Designing a Minibinder Against a Sunflower Pentapeptide Protein

The surface that the binder covers begins with a short helical stretch at the target's amino terminus and continues across a run of loops. It mixes leucine, isoleucine and phenylalanine side chains with polar residues and exposed backbone groups. The target is the protein named Pentapeptide from Helianthus annuus, possibly just one domain of it, and the binder is a three-helix minibinder of 77 residues.

Target sequence: MLAAMFSGRHTLCKDSEKCLKGVDFSFASLRKVIFSGANLHHAQFQGADAENTNFQNATLTGCEFTKANLRGALLAGANLRNANLHCSQLCNVDLRSARLEGAKMRKANLKGANLQRACLVGVDLTDTVSNFDS

Starting binder sequence: PSPAALARDLLRGITDEELRPFRSDEDVKALAAEVLDEYRRLVRERGEETAEAEHMFRIIEAALDGFLKRFRRLRAQ

In silico complex, binder last:
Amino acid sequence: MLAAMFSGRHTLCKDSEKCLKGVDFSFASLRKVIFSGANLHHAQFQGADAENTNFQNATLTGCEFTKANLRGALLAGANLRNANLHCSQLCNVDLRSARLEGAKMRKANLKGANLQRACLVGVDLTDTVSNFDS
Amino acid sequence: PSPAALARDLLRGITDEELRPFRSDEDVKALAAEVLDEYRRLVRERGEETAEAEHMFRIIEAALDGFLKRFRRLRAQ
Repeated sequence: MLAAMFSGRHTLCKDSEKCLKGVDFSFASLRKVIFSGANLHHAQFQGADAENTNFQNATLTGCEFTKANLRGALLAGANLRNANLHCSQLCNVDLRSARLEGAKMRKANLKGANLQRACLVGVDLTDTVSNFDS
Repeated sequence: PSPAALARDLLRGITDEELRPFRSDEDVKALAAEVLDEYRRLVRERGEETAEAEHMFRIIEAALDGFLKRFRRLRAQ
């Protein structure tokens, strides 16, 4: 039934089953979800519970993570350019080799985060809670 | 179009105004069940019952969980 409703739409993402551009996951429980390699450009995660969620090598450009729980999330190699991580929980997150240029991380909690090889050019770290004092 | 793209387009951009016709959690859950059943049917018809298709099922399920939670927030106002 629903498939017939979409039969005439040109909604194809060229990267097949992993294209999730603009999908709204606000307040969703994502702990069992695997997003590795997914295209999540401008997807919404406001208030989502993404603890230990796998985002390895995902495209998360411009995503909204305001107030999301990302404790222990796997973000190694993820592209988070211009993402909004305001007030998010990033404790013990794996951000190795992540691209964070222009990301907004005001009041984010980065305690125990692994930022080895991450690109932080232009990141807003105002009022973050982290081990990165001074 | 892939089953995932069809489900994604259904869920994308649902606004507070589009949620107003729903009267109860059961209405939203019924929509959710219909979407998930349709996804499994399309995957089966295409012979694409892979680990990747199961991962996508869980993604769609999570998006629908978020949709229900947004609906509940609107009613609580």

All structures and outcomes here are computed predictions, and real binding may differ.

At the start, binder helices 1 and 2 meet the target's amino-terminal region, including Leu2, Phe6 and Thr11. Binder helix 3 lies along target Leu20, Asp24, Phe25, Phe27, Ser29, Ile34 and Phe35. Each round makes one or more replacements in the reference, which is the best design so far. Replacements are carried forward only when the variant ranks above the reference.

Round 1. Assuming the binder acquires Asp9Glu, the complex is predicted to be less stable. In binder helix 1, Asp9 rests against target Thr11 and forms a hydrogen bond with it, whereas Glu9 finds no lasting partner. The charge is unchanged, so the likely cause is the extra methylene group, which moves the carboxylate out of position. A replacement can conserve chemistry and still disturb geometry.

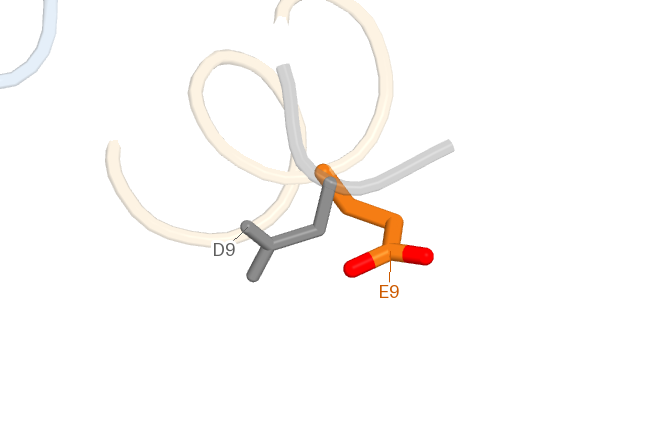
Asp9Glu is shown with the old binder laid onto the new pose, the old side chain gray and the new one orange, while target residues, blue in these close-ups, are too distant to be drawn. Dashes in these pictures mark polar contacts in a single prediction; the description keeps to bonds found in a majority of the models.

Round 2. If the binder takes on Asp65Glu, its predicted engagement with the target is impaired. Asp65, in helix 3, hydrogen-bonds to the backbone of target Ser29, which Glu65 only grazes. Binder Arg70 also stops lying against target Asp24. New contacts from binder Leu10 to target Met5, and from binder His55 to the backbone of target Ile34, do not compensate. The shorter acid seems better matched to the distance to Ser29.

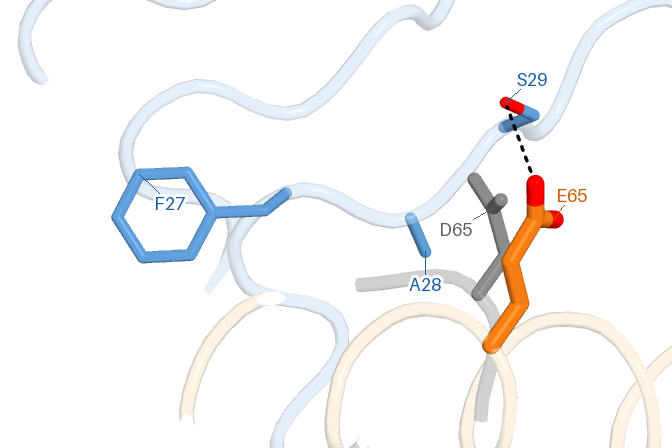
Asp65Glu is shown with target Phe27, Ala28 and Ser29.

Round 3. Under Ala63Lys, modelled binding is worse. Ala63 of helix 3 sits against target Phe25. Lysine keeps that contact and reaches target Asp24, hydrogen-bonding to its backbone, but binder Arg70 loses its close fit against that same aspartate. The long lysine may be crowding its neighbour, which would explain why an added hydrogen bond brings no net benefit.

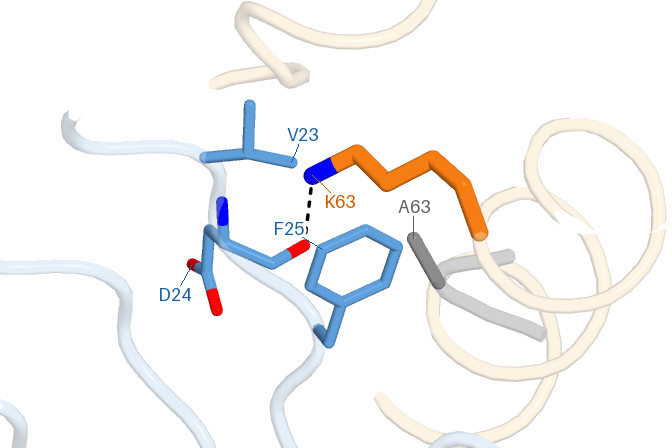
Ala63Lys is shown with target Val23, Asp24 and Phe25.

Round 4. After Asp9Glu/Arg12Tyr/Arg73Tyr, predicted binding is about on par with that of the reference. Glu9 gives up the bond to target Thr11 and merely brushes target Phe6 and His10, while Tyr73 loses the contact that Arg73 makes with target Phe27. In helix 1, Arg12 only skims target Lys21 and Gly22, but Tyr12 lies against target Arg9 and Lys21 and bonds to the Lys21 backbone. Gains and losses may cancel, although their separate sizes are unknown. The starting design remains the reference.

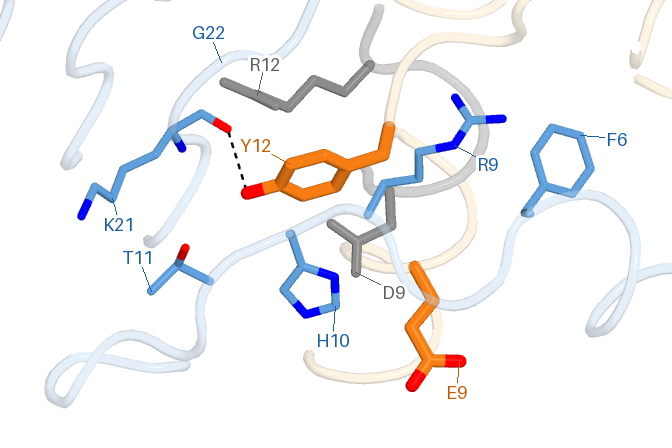
Arg12Tyr and Asp9Glu are shown with target Phe6, Arg9, His10, Thr11, Lys21 and Gly22.

Round 5. The Ala62Val variant is expected to lose a great deal of affinity. Ala62, in helix 3, lies at the edge of contact with target Ala28, Ser29, Leu30 and Val33. With valine, the binder can no longer be placed reliably on the target, so there are no new contacts to interpret. A reasonable inference is that the helix passes too close to these loops to admit a larger side chain.

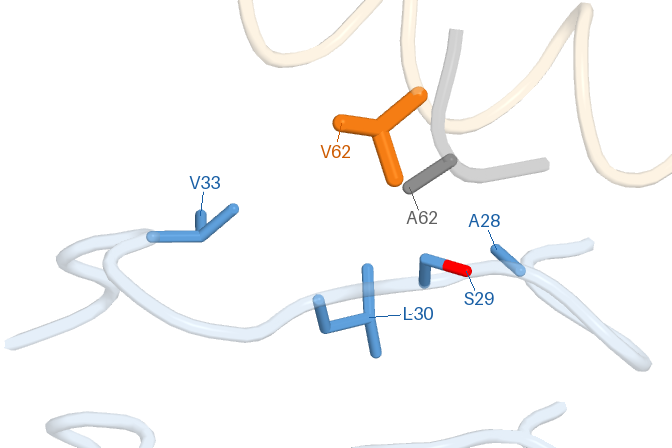
Ala62Val is shown with target Ala28, Ser29, Leu30 and Val33.

Round 6. The Gly66Leu variant is predicted to engage the target far less strongly than the reference does. Gly66, one helical turn beyond binder Ala62, makes only glancing contact with target Ser26, Phe27 and Ala28. Leucine leaves the arrangement of the complex uncertain. Its bulky side chain probably needs more room than this stretch of target loop allows.

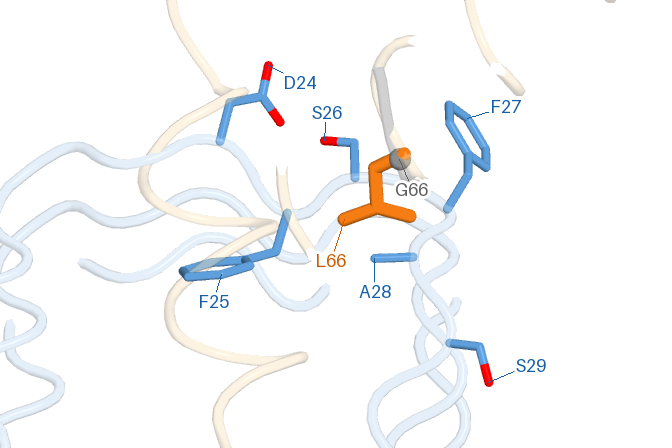
Gly66Leu is shown with the variant laid onto the earlier design's pose, beside target residues Asp24 through Ser29.

Round 7. Assuming the binder acquires Pro1Tyr, the computed complex is less stable. This position is at the binder's amino terminus, ahead of helix 1, and neither proline nor tyrosine keeps in contact with the target. The contacts therefore do not explain the decline.

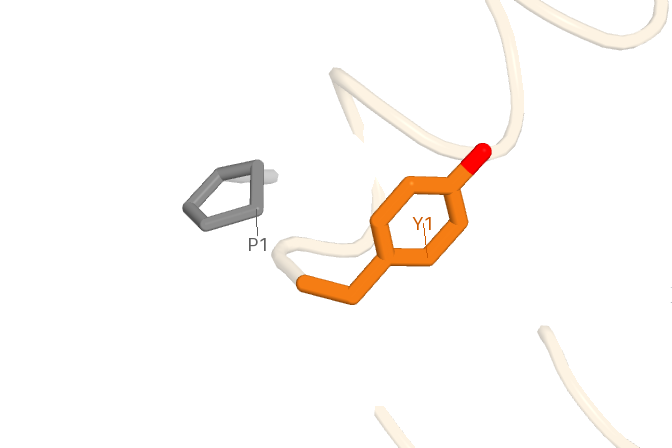
Pro1Tyr is shown with the old binder laid onto the new pose and no target residue near enough to be drawn.

Round 8. If the binder takes on Asp65Thr/Gly66Ser/Arg70Asn, its predicted engagement is severely impaired. All three positions are in helix 3. In the reference, Asp65 bonds to the backbone of target Ser29, Gly66 skims the adjoining loop, and Arg70 forms a salt bridge with target Asp24 while touching target Phe27. The variant has no dependable binding arrangement. Changing two polar anchors at once is a plausible cause, but this round cannot assign blame to any one replacement.

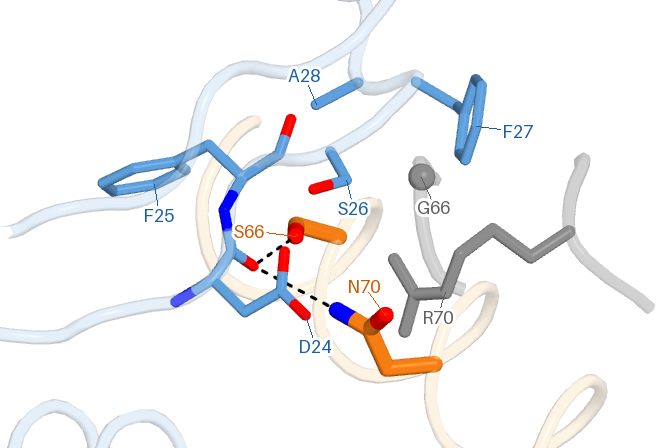
Gly66Ser and Arg70Asn are shown with target Asp24, Phe25, Ser26, Phe27 and Ala28.

Round 9. Under Arg70Gln, modelled binding is essentially unaffected. Glutamine exchanges the salt bridge to target Asp24 for a hydrogen bond and keeps the contact with target Phe27. Positive charge thus appears dispensable here, provided the side chain is polar and long enough to serve both partners. With no gain, the reference keeps Arg70.

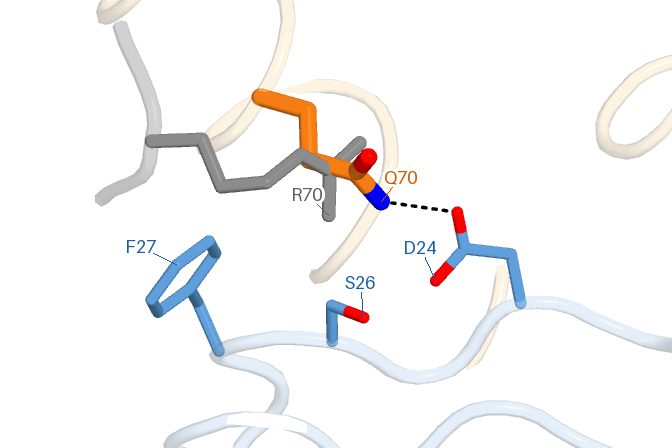
Arg70Gln is shown with target Asp24, Ser26 and Phe27.

Round 10. After Glu34Ile, predicted binding is far worse than that of the reference. Glu34, in binder helix 2, leans against target Leu2. Isoleucine might seem a natural partner for a leucine, yet the variant has no clearly defined position on the target. The original contact does not explain so large an effect, though a stiff, branched side chain may fit less easily than a flexible glutamate.

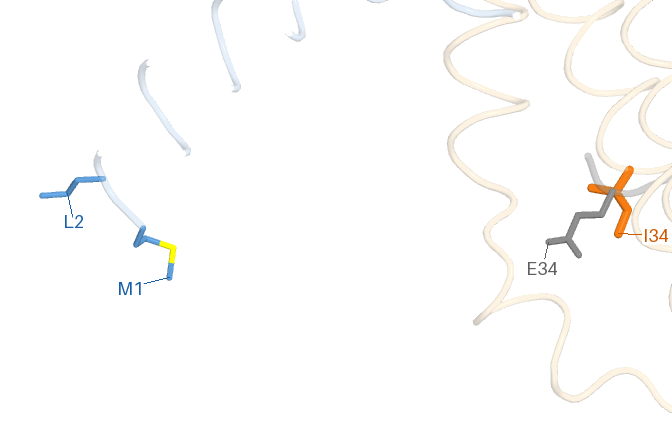
Glu34Ile is shown with target Met1 and Leu2.

Round 11. The Arg73Phe variant is expected to lose affinity. Arg73, late in helix 3, lies against the ring of target Phe27, while Phe73 makes no persistent contact. Tyrosine loses the same contact in round 4. Arginine's reach and flexibility probably let it meet a ring that these aromatic side chains miss.

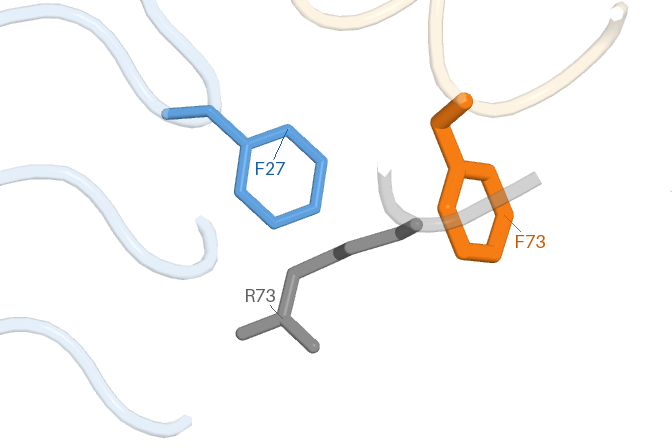
Arg73Phe is shown with target Phe27.

Round 12. The Leu6Phe/Tyr39His/Leu42Gln variant is predicted to engage the target less strongly than the reference does. None of the original residues has a lasting target contact, nor does the new Phe6 in binder helix 1. In helix 2, His39 and Gln42 both reach target Ala3. The binder shifts, bringing its Arg8 against target Met5 and its Leu11 and Ile60 against target Phe6. Meanwhile binder Leu10 leaves target Phe6, and binder Arg70 loosens against target Asp24. The rearranged interface seems to fit less well despite its new contacts, and no single replacement can be held responsible.

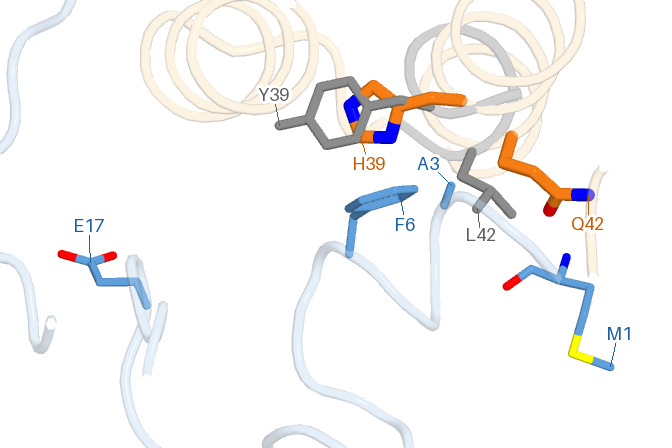
Leu42Gln and Tyr39His are shown with target Met1, Ala3, Phe6 and Glu17.

Round 13. Assuming the binder acquires Gly66Ser, the complex is predicted to be more stable. Where glycine only skims the loop, serine hydrogen-bonds to the backbone of target Asp24 and Ser26 and nestles against target Phe25. The binder shifts, so that its Ala62 also meets Phe25 and its Val35 meets target Phe6. Serine appears small enough to fit where leucine does not, and its hydroxyl suits exposed backbone. The decline in round 8 therefore probably involves the other replacements or the combination. This variant becomes the reference.

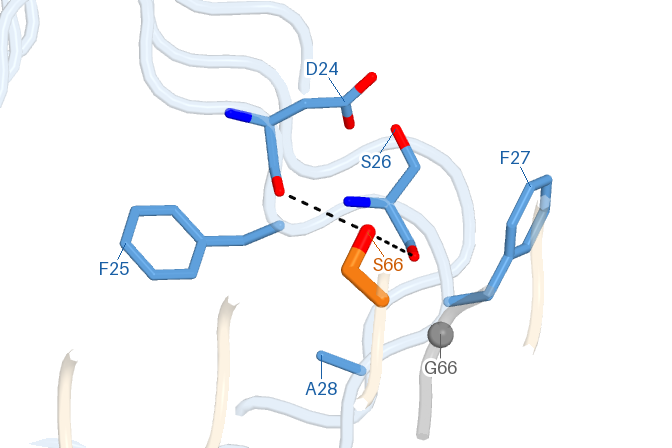
Gly66Ser is shown with target Asp24, Phe25, Ser26, Phe27 and Ala28.

Round 14. If the binder takes on Arg8Leu, its predicted engagement is largely preserved. In the current reference, Arg8 of helix 1 has only slight contact with target Cys19. Leucine instead settles against target Leu20, while binder Arg12 bonds to the backbone of Cys19 and touches target Val23. These contacts bring no clear advantage, suggesting that position 8 tolerates either chemistry. The reference keeps Arg8.

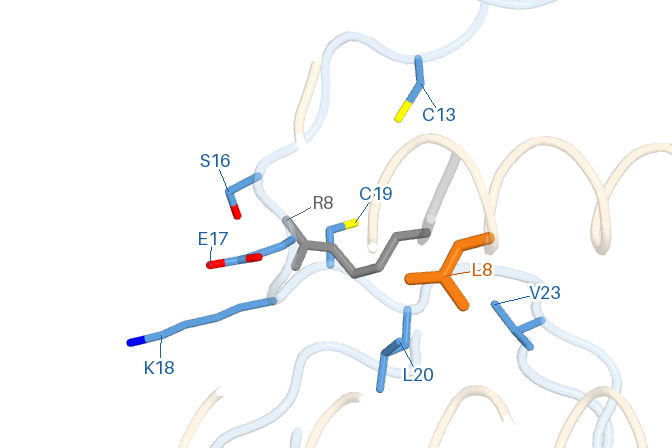
Arg8Leu is shown with nearby target residues, including Cys13, Cys19, Leu20 and Val23.

Round 15. Under Gly13Ala, modelled binding is better. Gly13, in helix 1, has no lasting contact, whereas the alanine methyl group meets target Phe6 and His10. The binder shifts again: its Arg8 reaches target Cys13, and its Thr15 touches target Val23 and bonds to the backbone of target Asp24. Alanine probably fills a small gap, and its greater helix propensity may also help. The new reference carries both Gly13Ala and Gly66Ser.

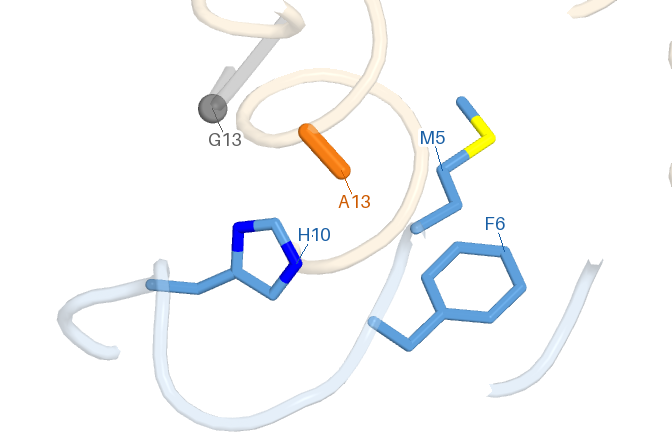
Gly13Ala is shown with the old binder laid onto the new pose, beside target Met5, Phe6 and His10.

Round 16. After Asp16Ala/Pro21Arg/His55Asn, predicted binding is far better than that of the reference. Ala16 gives up the faint contact of Asp16 with target Arg9. In the loop after helix 1, Arg21 reaches target Ser7, which Pro21 does not. In helix 3, Asn55 keeps the contact of His55 with target Ile34 and adds a hydrogen bond to its backbone. Binder Glu17 now bonds to both the side chain and the backbone of target Ser7, and binder Asp9 meets target Leu2. Better polar pairing at separate sites may explain the gain, but the credit cannot be divided. All three replacements enter the reference.

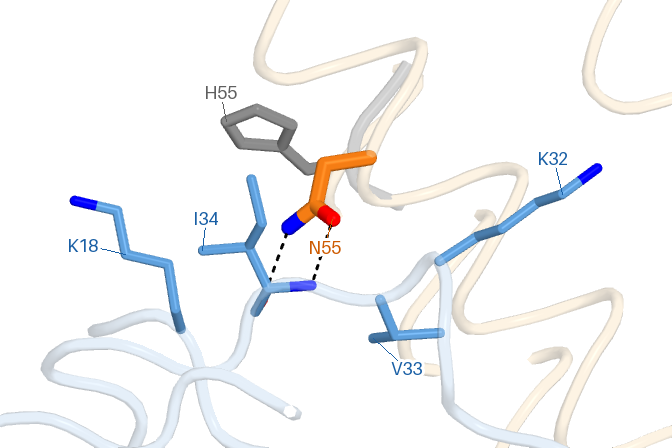
His55Asn is shown with target Lys18, Lys32, Val33 and Ile34.

Round 17. The Ala62Asp variant is expected to lose much of its affinity. Ala62 now rests against target Phe25, and with aspartate the model finds no trustworthy placement for the binder. Valine does similar damage in round 5, so limited space is the simplest shared explanation. Burying a charge beside an aromatic ring could add a further cost.

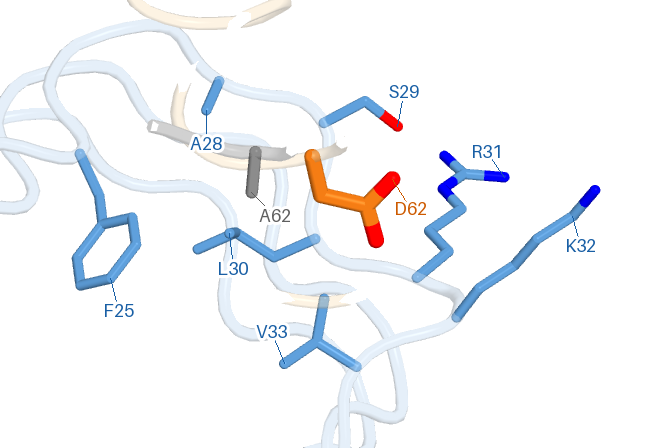
Ala62Asp is shown with the variant laid onto the earlier design's pose, near target residues including Phe25, Ala28, Leu30 and Val33.

Round 18. The Asn55Ile/Ile59Arg/Ser66Arg variant is predicted to engage the target far less strongly than the reference does. In the reference, Asn55 and Ser66 bond to target backbone, and Ile59 sits among target Leu20, Phe25, Val33 and Phe35. How the variant would sit is unresolved. Isoleucine has no side-chain group for hydrogen bonding, Arg59 would bring charge into a hydrophobic cluster, and Arg66 would put bulk in a seemingly narrow space. Any or all of these could contribute, and the reference stands.

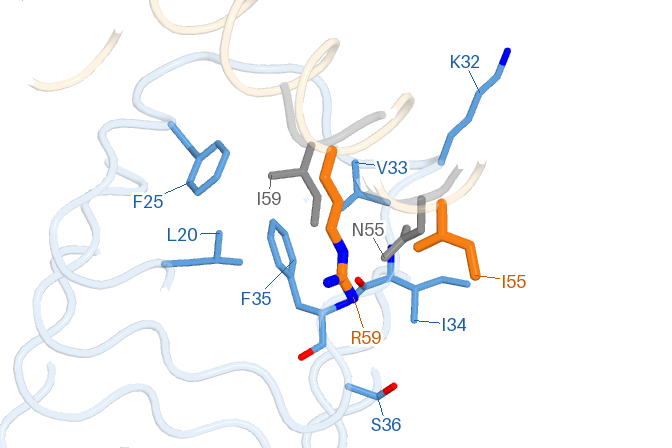
Ile59Arg and Asn55Ile are shown with the variant laid onto the earlier design's pose, near target residues including Leu20, Phe25, Val33, Ile34 and Phe35.

The best design overall is that of round 16, carrying Gly13Ala/Asp16Ala/Pro21Arg/His55Asn/Gly66Ser. It is predicted to bind far better than the starting design, and its interface is modelled with confidence.

Final binder sequence: PSPAALARDLLRAITAEELRRFRSDEDVKALAAEVLDEYRRLVRERGEETAEAENMFRIIEAALDSFLKRFRRLRAQ

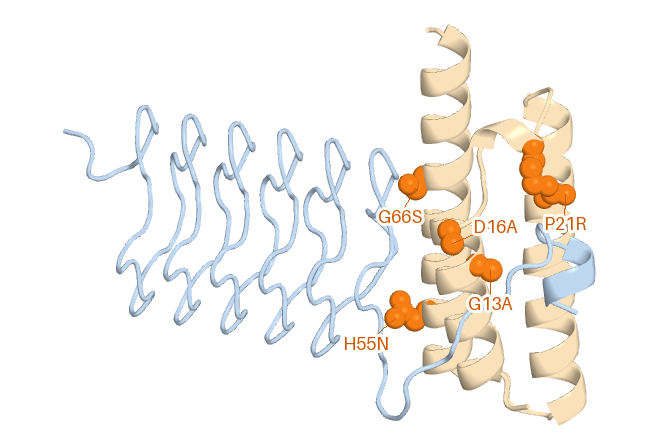
The whole final complex is shown with the target pale blue, the binder pale orange and the side chains that differ from the start as orange spheres.

Against this target, the predictions favor hydrophobic cover for two patches. Target Phe6 is surrounded by binder Leu10, Ala13, Ile14, Leu31 and Val35, with alanine preferred to glycine at 13. Target Phe25 is met by binder Ile59, Ala62, Ala63 and Ser66. Position 59 appears suited to a hydrophobic side chain, while 62 and 63 do best as alanine among the residues tried.

Around these patches, the predictions favor polar side chains of the right length, many of them bonding to target backbone. Binder Ser66 pairs with target Asp24 and Ser26, and binder Asp65 with target Ser29. The best design also pairs its Asn55 with target Ile34, its Thr15 with target Asp24, and its Glu17 and Arg21 with target Ser7, although these contributions are not tested separately. Beside target Phe27, long side chains serve well: lysine at binder position 69, arginine or glutamine at 70, and arginine at 73. The changes to avoid, on these predictions, are bulk at binder positions 62, 63 and 66, lengthening Asp9 or Asp65 alone, isoleucine at 34, and phenylalanine at 73.